The starting design is a 70-residue minibinder that lays its second and third helices against a DUF4258 domain-containing protein from Planctomycetia.

Target: MTRLPRYNFRTIPSQDVVGGMVTLFQKIRHSVIRNEYLIGFHAAERLEQRGIMEWQAVEGLIGGSLLEERPDARPNALVEVLQVLPDGTEFKAVWAYLKKSETAKLVTVHFFDGCSPWH

Starting design: MDKFTQEKIDRLRERAKKYPNDPEVISTFNEHLEFVEEIQSKGLSEQEYRNAIEELFDEYIVFFETYPDQ

Here is the predicted structure of the unmutated complex.
């Protein structure tokens, strides 16, 4: 289960670097790429209910689109990311940055489908 | 139930009331209650109990704070 990333993620997309500073989103992506992440209780339950493997959600962060940064959120700074599964399912992931351990934590996920159609 | 825990539950209940017919919201609130009961059953010290309840609440409140259509 603890596989190293299969892809080389050495190049940071330019939109993630502002004036030589690493953004909150980039810190979270760096932690995930280094396999320094946790899956919270609620996120794990939501993923399990949908039959989604944790690695799919983690890998989806790498190609995810930033929706919002909440640097002042407590207890930890958060980002909200639009992620897409291999089958095309979209969901909003909420990731925290655990500053002390430099670890990303998937706190929760939100699905947009309303259960009936894939909208 | 002790006041510390009840206050956390009440805060989540107030958030859940905003979406009274939403299955995801209902399920999330009920799931929180189930985990509280599990934590209460573990025979934890007072400090361990408070830490576990606080950690659980911190995750679940984020669900509501970031839920679409707020």
């Amino acid at each position: 289960m603890t596989r190293l990333p299969r892809y080389n993620f050495r190049t940071i997309p330019s939109q993630d670097v502002v004036g030589g500073m690493v953004t909150l989103f980039q810190k979270i992506r760096h932690s995930v790429i280094r396999n320094e992440y946790l899956i919270g209780f609620h996120a794990a339950e939501r993923l399990e209910q949908r039959g989604i493997m944790e690695w799919q959600a983690v890998e989806g962060l790498i190609g995810g689109s930033l929706l919002e940064e909440r640097p002042d959120a407590r207890p930890n700074a958060l980002v909200e990311v639009l992620q897409v599964l291999p089958d095309g399912t979209e969901f909003k992931a909420v990731w925290a940055y655990l500053k002390k351990s430099e670890t990303a934590k998937l706190v929760t996920v939100h699905f947009f489908d309303g259960c009936s159609p894939w909208h | 139930m002790d006041k510390f825990t009840q206050e956390k539950i009440d805060r989540l209940r107030e958030r859940a009331k905003k979406y009274p017919n939403d299955p995801e919201v209902i399920s999330t609130f009920n799931e929180h209650l189930e985990f509280v009961e599990e934590i209460q059953s573990k025979g934890l010290s007072e400090q361990e109990y408070r830490n576990a309840i606080e950690e659980l609440f911190d995750e679940y409140i984020v669900f509501f704070e970031t839920y679409p259509d707020q």

Binder helix 2 faces the target's helical residues His42, Glu45 and Arg46. Helix 3 runs from target Phe41 across strands bearing Val94, Lys105, Val107 and His110, and the loop after it reaches target Phe112. All structures and outcomes here are computed predictions about the interface, not measurements.

Q: Binder Thr28 rests on target His42 and hydrogen-bonds to target Arg46. What does T28M do?

A: It is predicted to improve binding and is carried forward. Met28 still touches target His42, but the hydrogen bond goes, as does binder Val62's contact with target Val94. The contacts alone do not explain the gain.

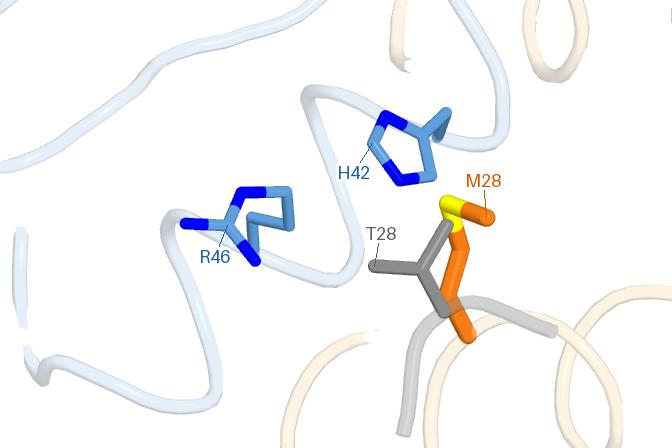
T28M beside target His42 and Arg46, with the old side chain gray, the new one orange and target residues blue. The close-ups each come from a single predicted structure, whose polar contacts are dashed; the text counts only contacts that most of the models share.

Q: Binder Thr66 touches target Glu80 and Val94, and hydrogen-bonds to target Lys92 and His110, partly through backbone atoms. What about T66Y?

A: This is predicted to impair binding severely. No reliable pose emerges, perhaps because a tyrosine ring is too large for threonine's site.

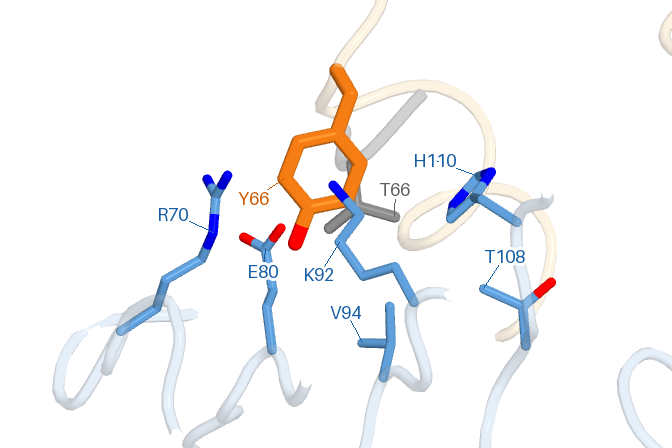
T66Y overlaid on the earlier pose, near target Glu80, Lys92, Val94 and His110.

Q: In helix 3, binder Glu55 forms a salt bridge with target Lys105. How does E55N fare?

A: Binding is predicted to be greatly impaired, and the binder's placement becomes uncertain. Asparagine is shorter and neutral, so losing the charge pair is probably part of the cost.

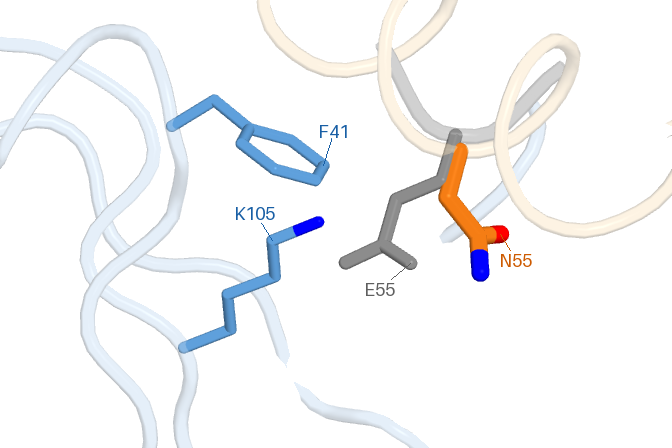
E55N overlaid on the earlier pose, with target Phe41 and Lys105.

Q: Binder Glu59 pairs with target Lys105 and hydrogen-bonds to the backbone of target Phe41 and His42. Binder Pro68, in the loop, touches target His110. What follows from E59R+P68V?

A: The pair is predicted to impair binding sharply, leaving no dependable pose. Arginine would put a positive charge beside the lysine, a plausible cause, though neither mutation is tested alone.

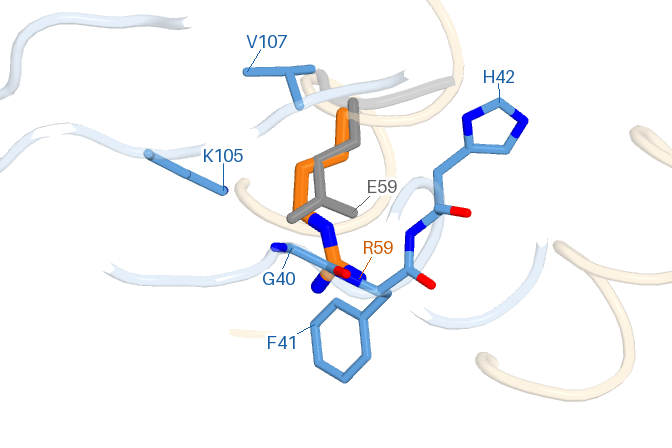
E59R overlaid on the earlier pose, near target Phe41, His42 and Lys105.

Q: Return to binder Glu55 and its partner, target Lys105. What does E55A do?

A: It is predicted to impair binding, though less than asparagine does. Ala55 makes no lasting contact, and binder Leu56 leaves target Phe41. Both replacements suggest that the charge matters; alanine may cost less because it suits a helix better.

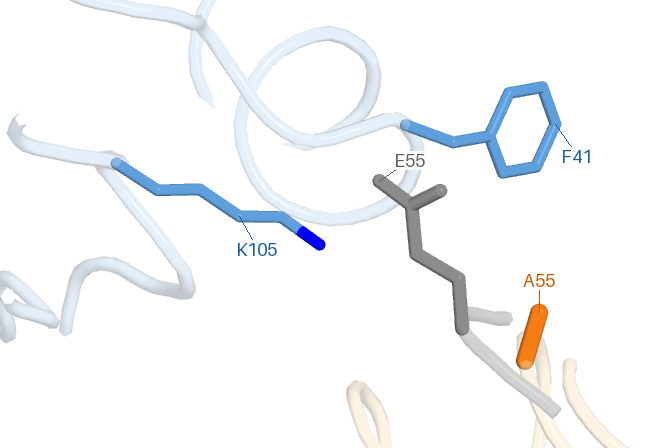
E55A with target Phe41 and Lys105.

Q: Binder Glu31, in helix 2, hydrogen-bonds to target Gln49 and lies against the like-charged target Glu45. What happens with E31R?

A: The reversal is predicted to impair binding badly, and the candidate cannot be placed with confidence. Although arginine could pair with target Glu45, the neighboring target Arg46 may repel it.

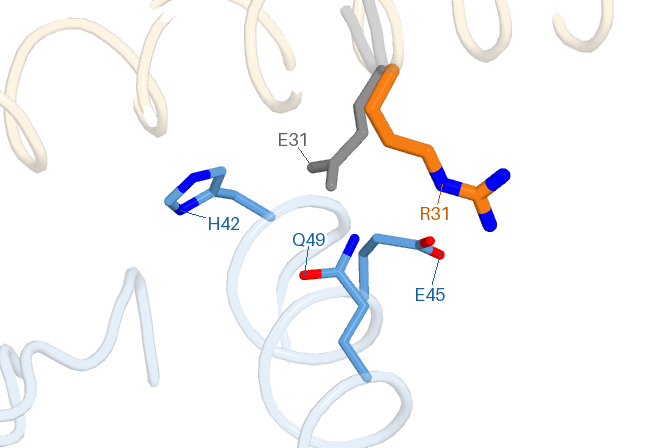
E31R overlaid on the earlier pose, with target His42, Glu45 and Gln49.

Q: Binder Tyr60 leans on target His42 from helix 3. How does Y60L compare?

A: A large impairment of binding is predicted. Leu60 only grazes the histidine, the pose shifts, and binder Leu56 and Glu59 stop packing against target Phe41. The aromatic ring may help seat this whole stretch of helix.

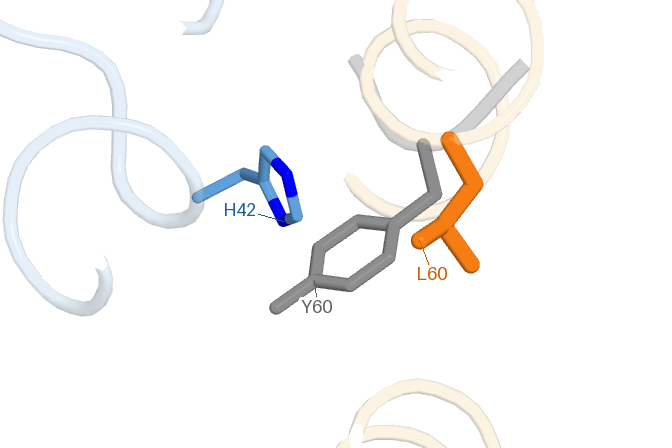
Y60L with target His42.

Q: Binder Met28 touches target His42, while binder Ala52, in helix 3, hardly reaches target Phe41. What of M28S+A52L?

A: This candidate is predicted to improve binding and becomes the best design so far. Ser28 hydrogen-bonds to target His42, Leu52 and binder Glu55 pack against target Phe41, and binder Phe63 gains target Thr108. The new hydrogen bond, fuller cover of the target's hydrophobic ring, or both could be responsible.

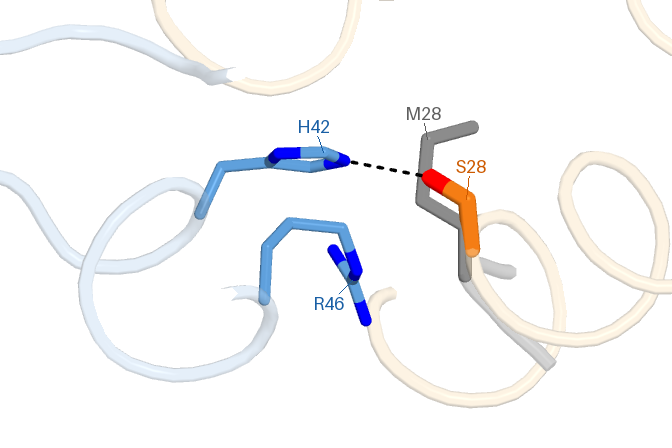
M28S with target His42 and Arg46.

Q: In this new background, binder Thr66 still meets target Glu80, Lys92, Val94 and His110. What does T66Y do here?

A: Again it is predicted to impair binding severely, with no trustworthy pose. The changes elsewhere apparently make no room for the ring.

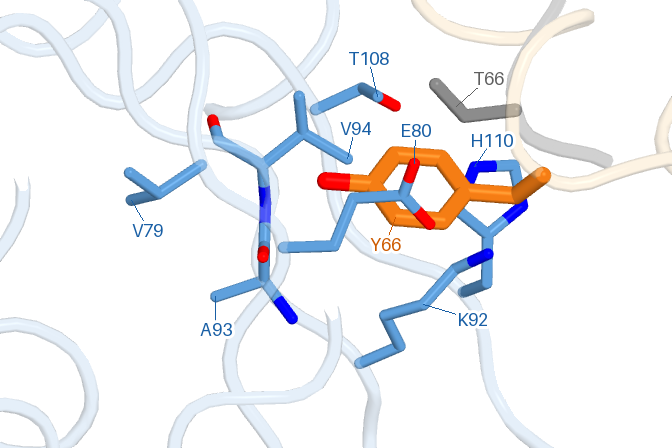
T66Y overlaid on the earlier pose, among target Glu80, Lys92, Val94 and His110.

Q: Binder Leu56 contacts target Phe41, and binder Asp58 contacts target Pro75. What comes of L56P+D58P?

A: Predicted binding is heavily impaired, and no clear pose is found. Proline lacks the backbone hydrogen that a helix bonds with, so two of them probably distort helix 3.

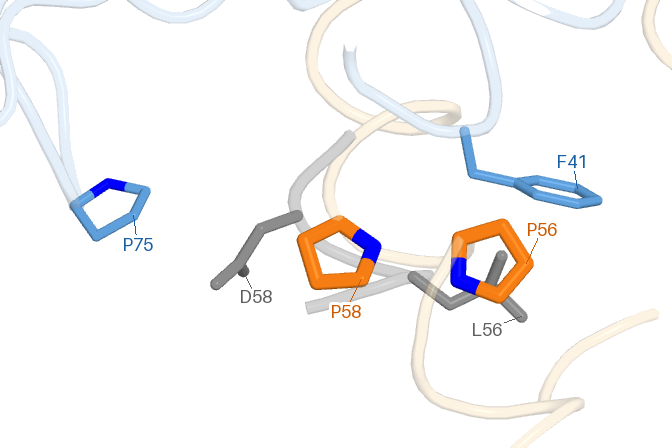
L56P+D58P with target Phe41 and Pro75.

Q: Binder Ser27, in helix 2, just brushes target Arg46 and Gln49. What does S27K bring?

A: It is predicted to impair binding greatly, leaving the pose unresolved. A long, positive side chain near the target's arginine may bring both crowding and repulsion.

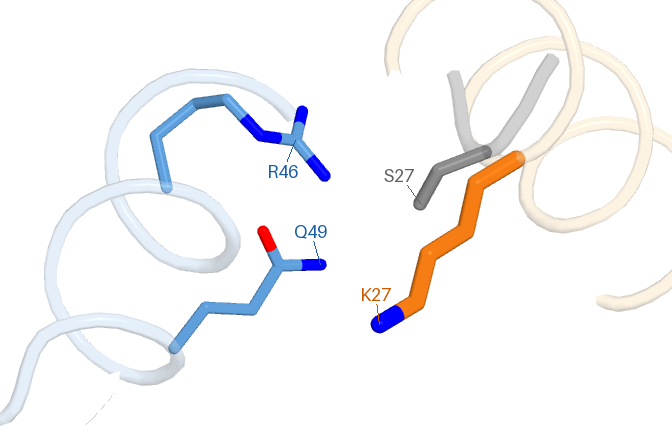
S27K overlaid on the earlier pose, with target Arg46 and Gln49.

Q: Binder Glu59 links target Lys105 with the backbone of target Phe41 and His42, and binder Val62 touches target Leu78 and Val107. How does E59D+V62T fare?

A: Together they are predicted to improve binding, and both are kept. Asp59 retains the salt bridge and the bond to target Phe41 but loses that to His42. Thr62 touches only target Val107, while binder Tyr60 gains target Phe41. The shorter acid may let the helix settle closer, though the two effects cannot be separated.

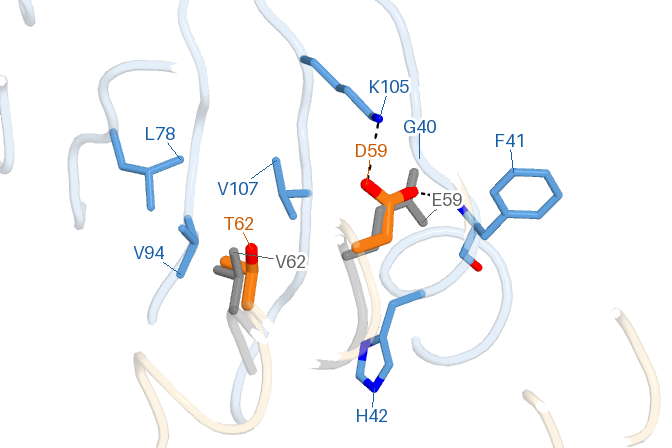
E59D+V62T with target Phe41, His42, Leu78, Lys105 and Val107.

Q: With Thr62 now one turn away, binder Thr66 keeps its contacts with target Glu80, Lys92, Val94 and His110. What is the effect of T66Y?

A: Once more, binding is predicted to be severely impaired, with no settled pose. The likely preference for a small residue persists.

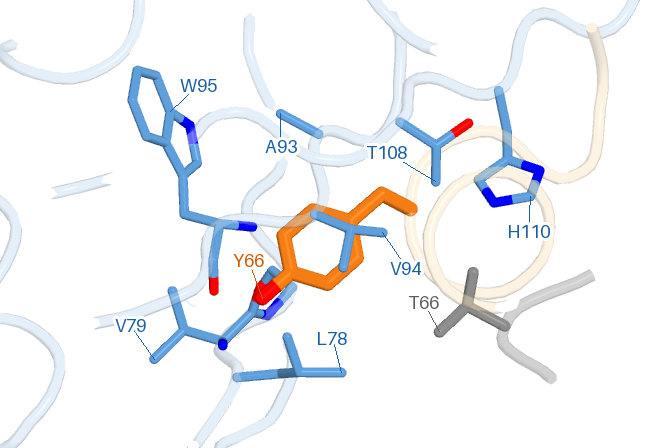
T66Y overlaid on the earlier pose, near target Leu78, Glu80, Val94 and His110.

Q: Binder Phe57, in helix 3, has no regular target contact, and Thr66 sits as before. What about F57H+T66Y?

A: The combination is predicted to impair binding strongly. His57 stays off the target, while Tyr66 lands on target Arg70, Ala73 and Leu78 in a shifted pose. Binder Glu31 loses its packing with target Glu45, and binder Glu55 loses target Phe41 and Lys105. Tyrosine alone could account for the outcome; the histidine's share is unknown.

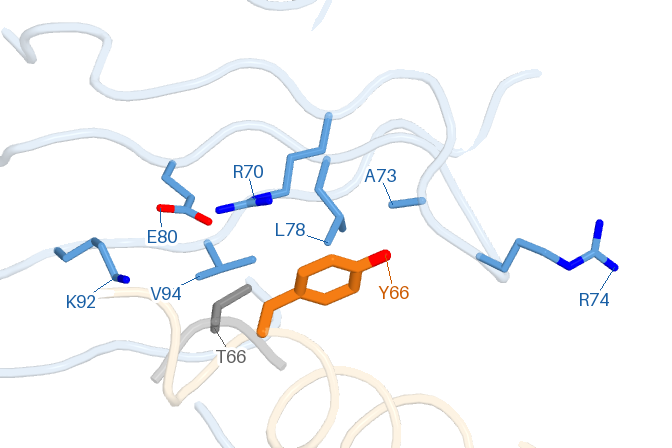
T66Y with target Arg70, Ala73, Leu78, Glu80 and Val94.

Q: Binder Glu55 and Asp59 both touch target Phe41 and pair with target Lys105. What does E55Q+D59L do?

A: It is predicted to impair binding drastically, and no pose is reliable. Neither replacement is charged, and leucine's side chain cannot hydrogen-bond to the target backbone, so a polar anchor is probably lost.

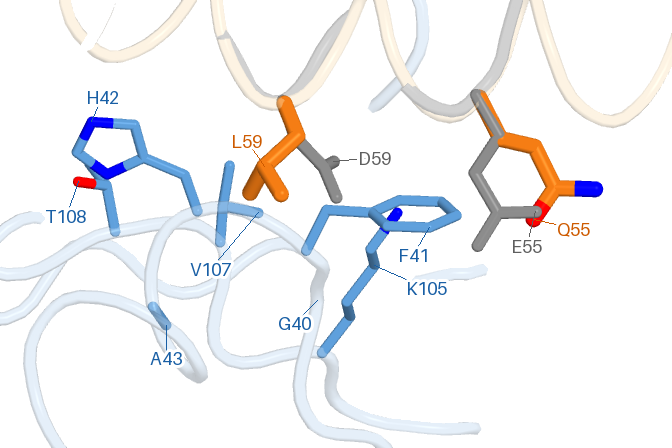
E55Q+D59L overlaid on the earlier pose, near target Phe41, Lys105 and Val107.

Q: Binder Gln40, in helix 2, and binder Asp69, in the loop, make no steady contact with the target. How does Q40E+D69G compare?

A: Predicted binding is essentially unchanged, and the best design so far stands. Neither new residue engages the target, which likely explains why.

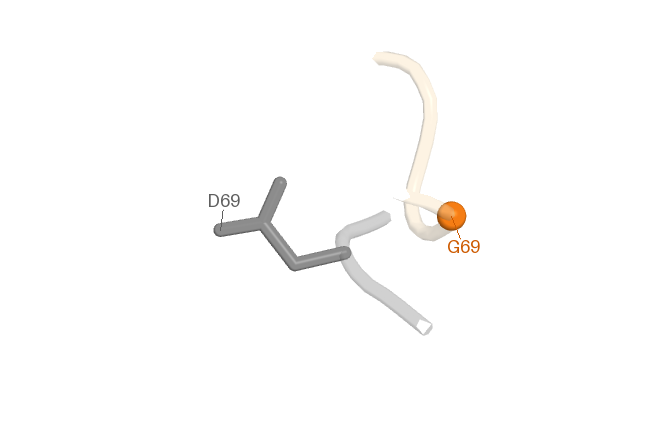
D69G, with no target residue close enough to draw.

Q: Binder Phe63 lies against target His42, Thr108 and His110. What happens with F63D?

A: A major impairment of binding is predicted, without a credible pose. Swapping the ring for a small acid probably removes packing and buries a charge in mid-interface.

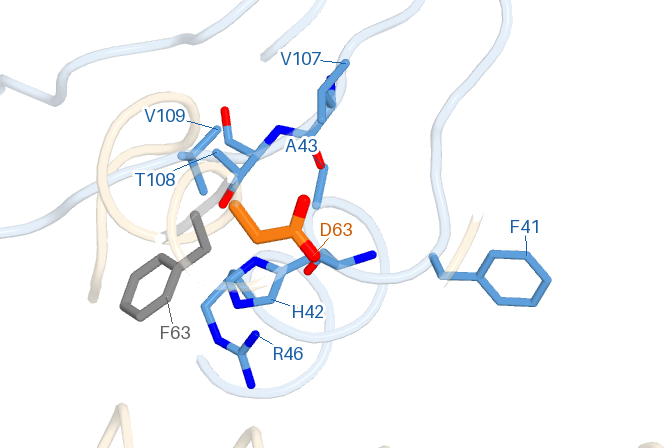
F63D overlaid on the earlier pose, near target His42, Arg46 and Thr108.

Q: Binder Phe35, in helix 2, packs against target Phe41 and Glu45. What of F35L?

A: It is predicted to impair binding. Leu35 scarcely reaches either partner, and target Phe41 loses its packing with binder Glu55 and Leu56 and its hydrogen bond with binder Asp59. Binder Phe63 gains target Arg46, but binder Glu34 nears the like-charged target Glu45. The larger ring seems to brace the cluster around target Phe41.

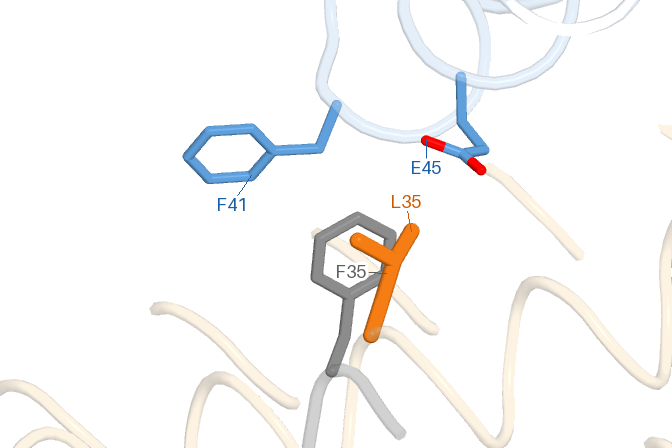
F35L with target Phe41 and Glu45.

Q: Binder Leu52 now only skims target Phe41, and binder Thr62 rests on target Val107. What does L52V+T62Y do?

A: Binding is predicted to be greatly impaired, with the placement uncertain. Tyrosine may crowd the target's strands, and valine suits a helix less well than leucine; either could contribute.

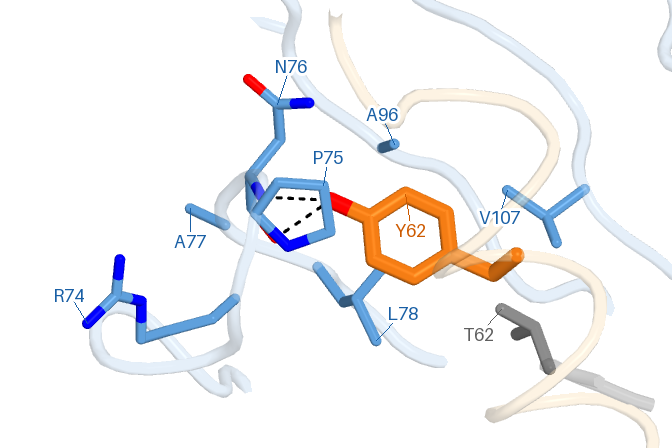
T62Y near target Pro75, Leu78 and Val107.

The best design overall carries T28S+A52L+E59D+V62T relative to the start. It is predicted to bind far better, with a confidently modelled interface.

Final design: MDKFTQEKIDRLRERAKKYPNDPEVISSFNEHLEFVEEIQSKGLSEQEYRNLIEELFDDYITFFETYPDQ

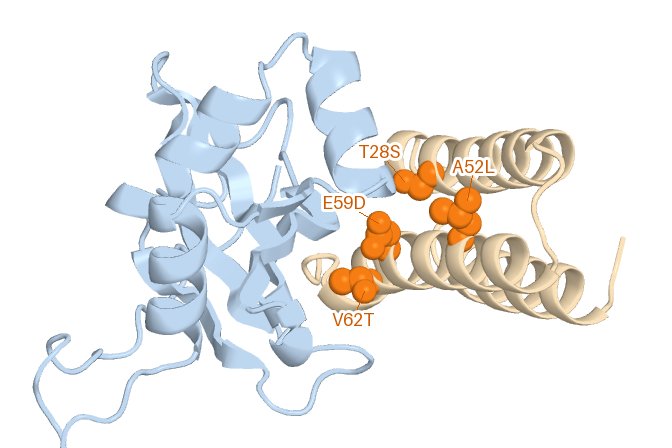
The final complex, target pale blue and binder pale orange, with side chains that differ from the start as orange spheres.

The predictions favor a binder that surrounds target Phe41 and His42 while pairing with target Lys105. That means acids at binder positions 55 and 59, the latter also bonding to the target backbone, and aromatic rings at 35, 60 and 63, with Leu56 alongside. Binder Ser28 with Leu52, and Asp59 with Thr62, are favored as pairs. On helix 2, Glu24 and Glu31 complement target Arg46, and a small, polar Thr66 suits the site by target Val94 and His110.

The predictions argue against positive charge at binder positions 27 and 31, neutral residues at 55, smaller replacements for the three rings, and tyrosine at 66. On the evidence of paired mutations only, they also disfavor prolines in helix 3, loss of the acid at 59 and a bulky ring at 62.